Biochemist: The target is an archaeal PhoU domain-containing protein: MSNLTVQEAGIGTEAGKLQADLRDVFSKMLSHARRIDMTMTLGDSEEALGQLRELEAYLEKGLGVLSRPLTHEF

The starting minibinder is: MSISENWLELLKTMLREVKKARAIASTQEQIDSADATIAALEKHISKIEKGLVDEGSNQANLEILLTLLDAINLIREIYKTPIKEQKEAEANN

A model of the two together, with the target as the first chain:
């Protein structure tokens, strides 16, 4: 299970971890966006605005993830 | 699945929500902002579908996130301010 070669672990771990963090952020954002779509169809604007706040919170996390790696790469 | 497939599904879902918000926008400024956000979302979607986006690029990921942030702020403004904008217009009459 965890017998991947050192070469693959070294390269894939750094890029893979960044992609995993971003994928989690986008998956959470997508979940909340789909909820907004459903609640707007039902006409519940207040619930949709609450979901939008959750979506924004995950977006801010994504911005934070991207800001840290960028400053180190320069 | 690739990161571009995740980007596409998220962007297309948010595009639909911005269009719904545009339909109930109460001011021309909100409509113009929605149209700009729609165009930006459609541009990102088109580039990804054509394979023109470097999916490992932090700059590309950042640009997409910033466009999504604009969409969020626009949707919130439209849904929270249409009554306030209408009341200000009535008070000015």
């Amino acid at each position: 299970m965890s017998n991947l070669t050192v070469q693959e672990a070294g390269i894939g771990t750094e890029a893979g971890k960044l992609q995993a963090d971003l994928r989690d952020v986008f998956s959470k954002m997508l979940s909340h966006a789909r909820r907004i779509d459903m609640t707007m169809t039902l006409g519940d604007s207040e619930e949709a605005l609450g979901q939008l706040r959750e979506l924004e919170a995950y977006l801010e996390k994504g911005l934070g993830v991207l800001s840290r790696p960028l400053t180190h790469e320069f | 699945m690739s990161i571009s497939e995740n980007w596409l599904e998220l962007l297309k879902t948010m595009l639909r929500e911005v269009k719904k918000a545009r339909a109930i926008a109460s001011t021309q400024e909100q409509i113009d902002s929605a149209d700009a956000t729609i165009a930006a979302l459609e541009k990102h979607i088109s580039k990804i579908e054509k394979g023109l986006v470097d999916e490992g690029s932090n700059q590309a990921n950042l640009e997409i996130l910033l466009t999504l942030l604009d969409a969020i702020n626009l949707i919130r403004e439209i849904y929270k301010t249409p009554i306030k904008e209408q009341k200000e217009a009535e008070a000015n009459n």

Structural biologist: All structures and outcomes here are computed predictions, untested by experiment.

Biochemist: Is R76Y predicted to strengthen or weaken binding?

Structural biologist: It is predicted to weaken it greatly. Arg76, on the binder's third helix, forms a salt bridge with target Glu56. Tyrosine cannot supply that charge, though its bulk may also matter. The variant has no reliable bound arrangement.

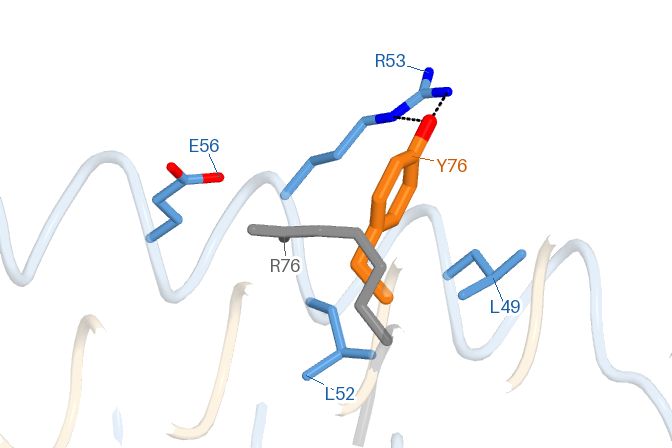
R76Y, with the old side chain gray, the new one orange, and target Leu49, Leu52, Arg53 and Glu56 blue. These views use one predicted model apiece and draw its polar contacts as dashes; the text follows the consensus of the predictions, so the two can differ.

Biochemist: Does M14W undermine what the starting design, our incumbent, does well?

Structural biologist: Yes, the prediction is worse. Met14, on the binder's first helix, rests against target Ala33 and Leu55. A rigid indole may not fit where flexible methionine does, but the variant's placement is too uncertain to tell.

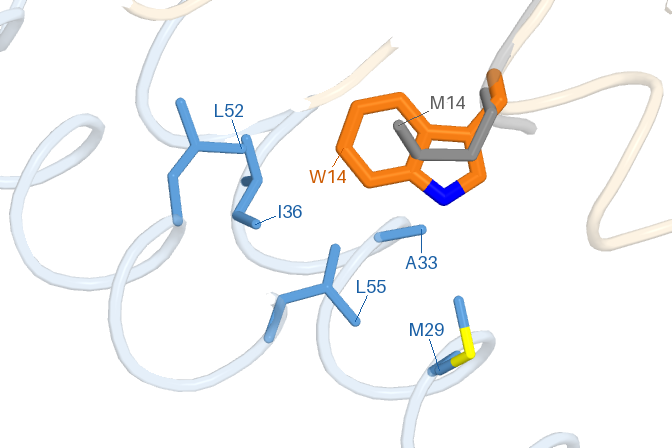
M14W near target Ala33, Ile36 and Leu55.

Biochemist: What's the likely effect of R16M/I75Q?

Structural biologist: Likely a loss in binding, with no dependable modelled complex. Binder Arg16 pairs with target Asp37, and binder Ile75 touches target Leu52. One swap removes a charge and the other makes a hydrophobic contact polar, so either could be responsible.

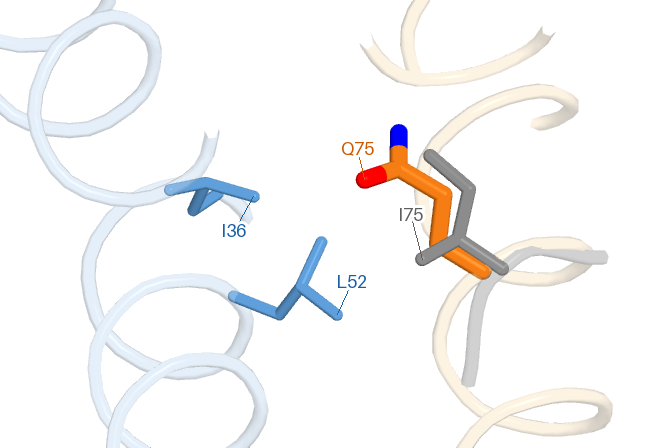
I75Q near target Ile36 and Leu52.

Biochemist: In the model, does L65I tighten or loosen the complex?

Structural biologist: It loosens the modelled complex. Binder Leu65, on the third helix, nestles against target Met29, Gly62 and Leu63. Isoleucine branches closer to the backbone, so shape probably matters, although its own contacts cannot be assigned reliably.

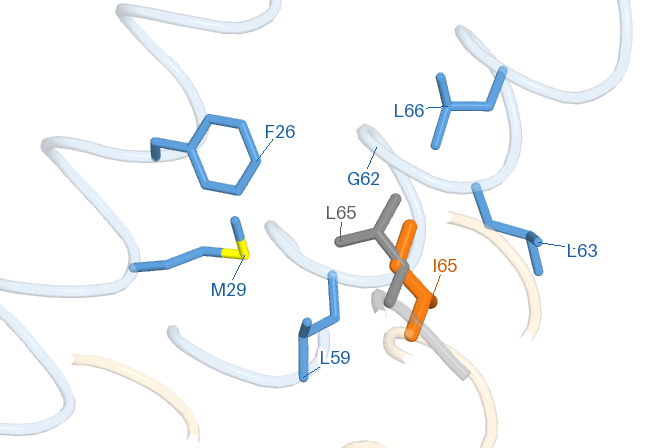
L65I near target Met29, Gly62 and Leu63.

Biochemist: Should I expect I72W to leave binding intact, or change it?

Structural biologist: Expect much worse binding. Binder Ile72, also on the third helix, sits among target Leu52, Leu55 and Glu56. Tryptophan plausibly overfills that space, and no trustworthy bound arrangement emerges.

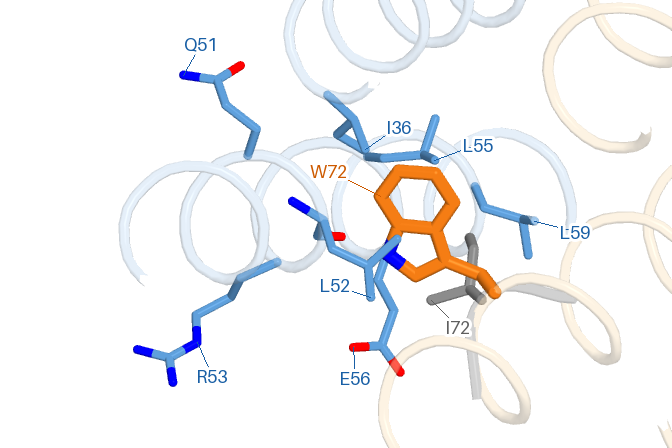
I72W laid onto the earlier design's pose, near target Leu52, Leu55 and Glu56.

Biochemist: Is the N6D variant a stronger or weaker binder than the incumbent?

Structural biologist: Stronger in the prediction, so it becomes the incumbent. On the first helix, binder Asn6 grazes target Arg23, whereas aspartate grazes target Ser27 and Leu30. Those marginal contacts explain little, but binder Ile3 now meets target Arg23, which may help.

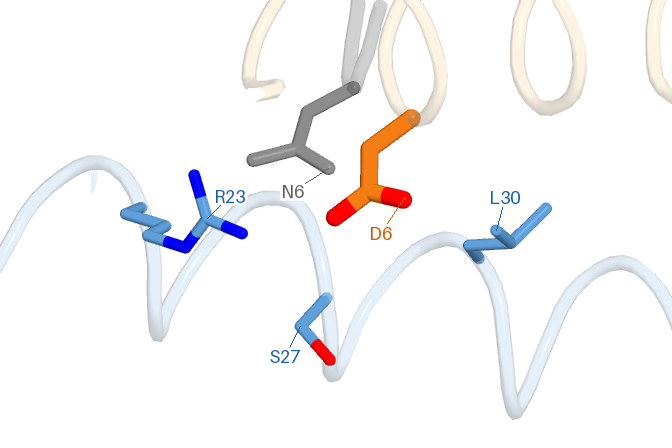
N6D near target Arg23, Ser27 and Leu30.

Biochemist: Is I3M/L65I predicted to strengthen or weaken binding?

Structural biologist: It is predicted to weaken it sharply. Binder position 3 keeps target Phe26 but trades Arg23 for Leu22. Binder position 65 loses target Phe26 and Met29 while gaining Leu59. L65I is the natural suspect, given its earlier result, but I3M may contribute.

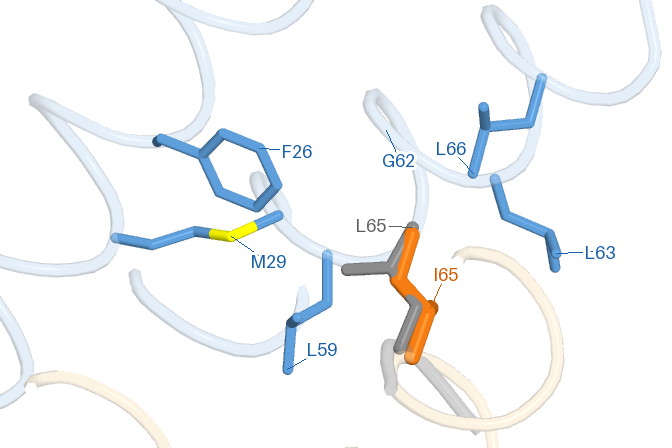
L65I near target Phe26, Met29 and Leu59.

Biochemist: Does N58L/I72T undermine what the incumbent does well?

Structural biologist: Yes, severely, in the model. Binder position 58 moves from target Leu66 to Leu18, and binder Asn61 also loses Leu66. Binder Thr72 keeps target Leu52 and Leu55, exchanging Glu56 for Leu59. A hydroxyl among leucines may be costly, though this trial cannot separate the swaps.

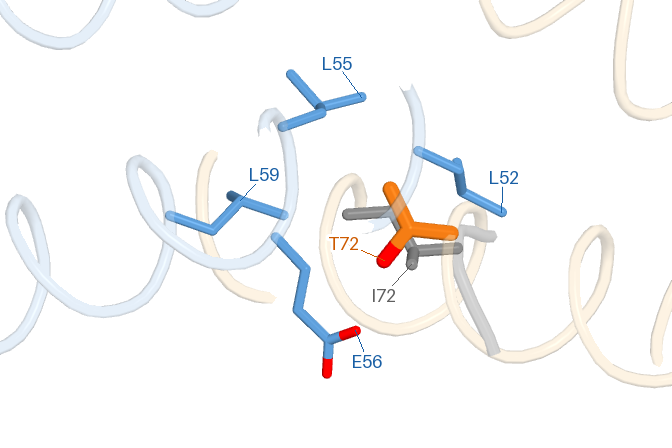
I72T near target Leu52, Leu55, Glu56 and Leu59.

Biochemist: What's the likely effect of L10V?

Structural biologist: A large loss in binding is predicted. Binder Leu10 reaches from the first helix to target Met29 and Leu30. Valine is shorter and less favorable in helices, either of which might explain why the variant cannot be placed with confidence.

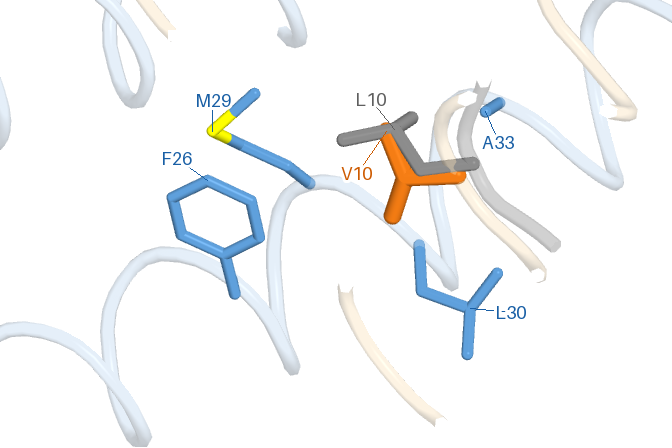
L10V near target Phe26, Met29 and Leu30.

Biochemist: Does E17I/L68V tighten or loosen the modelled complex?

Structural biologist: It is predicted to tighten it, and both swaps are kept. Binder Glu17 lies against target Ile36 and Asp37, putting like charges together. Isoleucine keeps both contacts and adds target Ala33 and Met40. Binder Val68 settles against target Met29 and Leu59, which leucine only brushes. Relieved repulsion and better packing could both contribute.

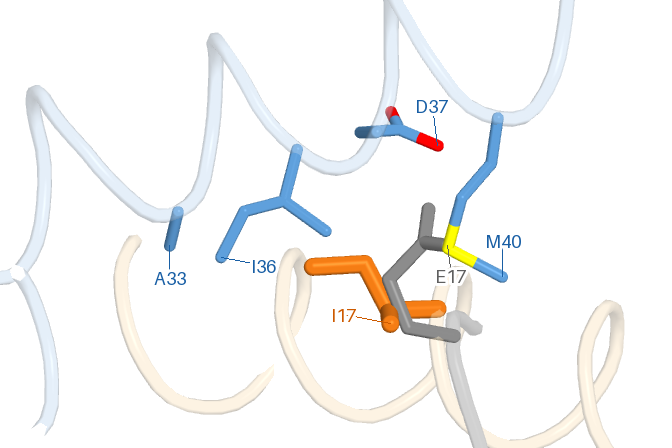
E17I near target Ala33, Ile36, Asp37 and Met40.

Biochemist: Should I expect L10E/I75F to leave binding intact, or change it?

Structural biologist: Expect a change much for the worse. Binder Glu10 keeps target Met29 and hydrogen-bonds to the backbone of Leu30, but loses leucine's packing against Phe26 and Leu30. Binder Phe75 adds target Ile36, Met40 and Leu49 to its Leu52 contact. Burying a charge may outweigh that gain, or the ring may itself fit poorly.

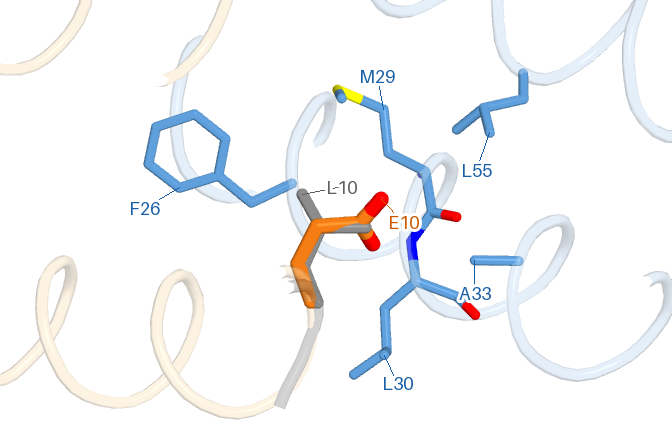
L10E near target Phe26, Met29 and Leu30.

Biochemist: Is W7Q/G56K a stronger or weaker binder than the incumbent?

Structural biologist: Stronger, by prediction, so it takes over. Binder Gln7 touches target Phe26 as tryptophan does, and binder loop position 56 only skims target Gln19 either way. Binder Asp6 gains contact with Phe26, but the contacts offer no clear explanation.

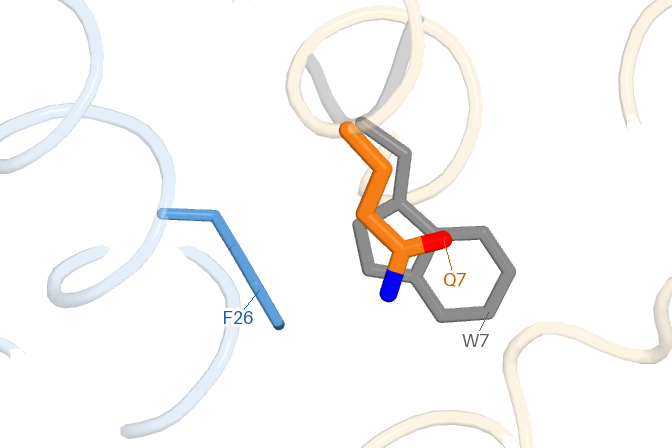
W7Q beside target Phe26.

Biochemist: Is D6N/Y79L predicted to strengthen or weaken binding?

Structural biologist: It is predicted to strengthen it, and the pair carries forward. The restored binder Asn6 touches target Ser27 as well as Phe26. Binder Leu79 keeps target Leu49 but gives up tyrosine's contacts with Met40 and Ser45. Leucine may suit the third helix better, though neither swap is isolated here.

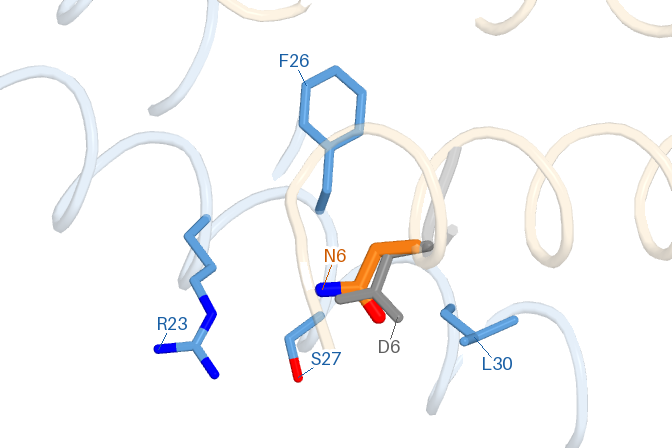
D6N near target Phe26 and Ser27.

Biochemist: Does I17Y/I72M undermine what the incumbent does well?

Structural biologist: Yes, predicted binding falls steeply. Binder Tyr17 hydrogen-bonds to the backbone of target Ala33 and Arg34 but loses contact with Asp37. Binder Met72 keeps isoleucine's partners, while binder Leu65 loses target Leu59. Poorer shape matching at either swapped position could be the cause.

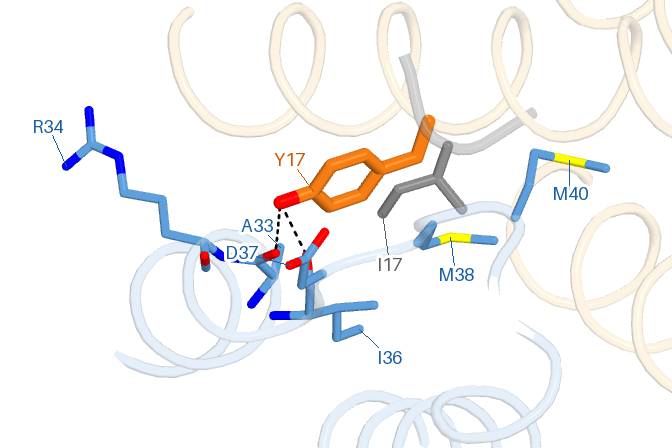
I17Y near target Ala33, Arg34, Ile36 and Asp37.

Biochemist: What's the likely effect of R76V?

Structural biologist: Likely no real change in predicted binding, so the incumbent stays. The salt bridge to target Glu56 disappears, but valine lies against target Leu49 and Leu52, perhaps compensating. That suggests lost charge alone may not explain R76Y.

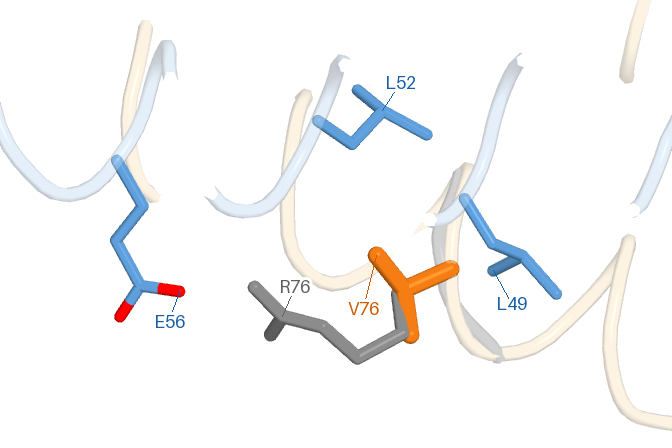
R76V near target Leu49, Leu52 and Glu56.

Biochemist: In the model, does K20L/K56A tighten or loosen the complex?

Structural biologist: Neither; modelled binding is about the same, and the pair is not kept. Binder Lys20 forms a salt bridge with target Asp37 and hydrogen-bonds to its backbone and to Thr41. Leucine instead touches target Met40, possibly an even trade. Binder position 56 still only skims target Gln19.

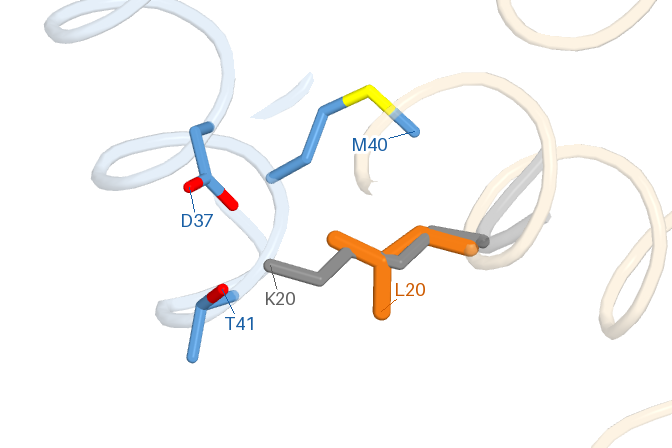
K20L near target Asp37, Met40 and Thr41.

Biochemist: Should I expect K56Y to leave binding intact, or change it?

Structural biologist: Expect it to stay intact, with the incumbent remaining. Tyrosine makes fuller contact with target Gln19 than lysine does, but this loop contact apparently adds little.

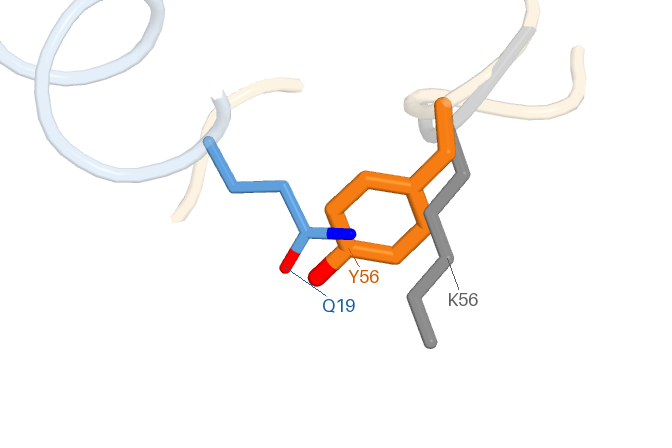
K56Y beside target Gln19.

Biochemist: Which design is best overall?

Structural biologist: The one carrying W7Q/E17I/G56K/L68V/Y79L, with position 6 back to asparagine. It has a confidently modelled interface and is predicted to bind far better than the start: MSISENQLELLKTMLRIVKKARAIASTQEQIDSADATIAALEKHISKIEKGLVDEKSNQANLEILLTVLDAINLIREILKTPIKEQKEAEANN

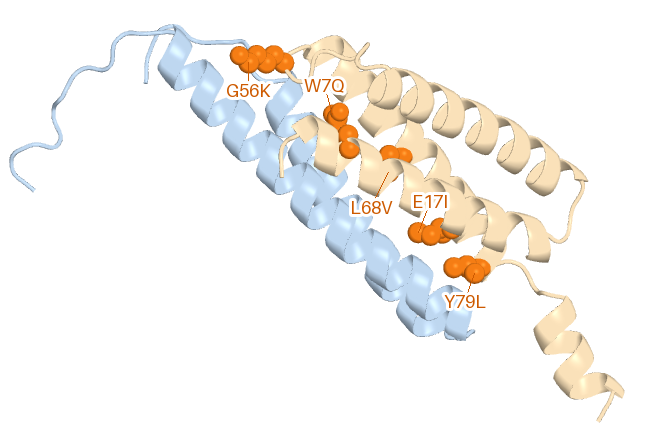
The final complex, with the target pale blue, the binder pale orange, and side chains that differ from the start as orange spheres.

Biochemist: What does this target want from a binder?

Structural biologist: The predictions favor two helices laying well-fitted hydrophobic side chains along the target. On the binder's first helix, that means Leu10 against target Phe26, Met29 and Leu30, Met14 against target Leu55, and Ile17 rather than an acid beside target Asp37. On the third, it means Leu65 over target Gly62 and Ile72 against target Leu52 and Leu55, supported by binder Val68, Ile75 and Leu79.

Around that core, binder Arg16, Lys20 and Arg76 pair with target acids, although aliphatic replacements appear tolerated at 20 and 76, and loop position 56 is permissive. The predictions disfavor large aromatics at 14, 72 and 76, valine at 10 and isoleucine at 65. Less certainly, since the evidence comes from paired swaps, they also disfavor charge at 10, tyrosine at 17 and polar side chains at 72 and 75.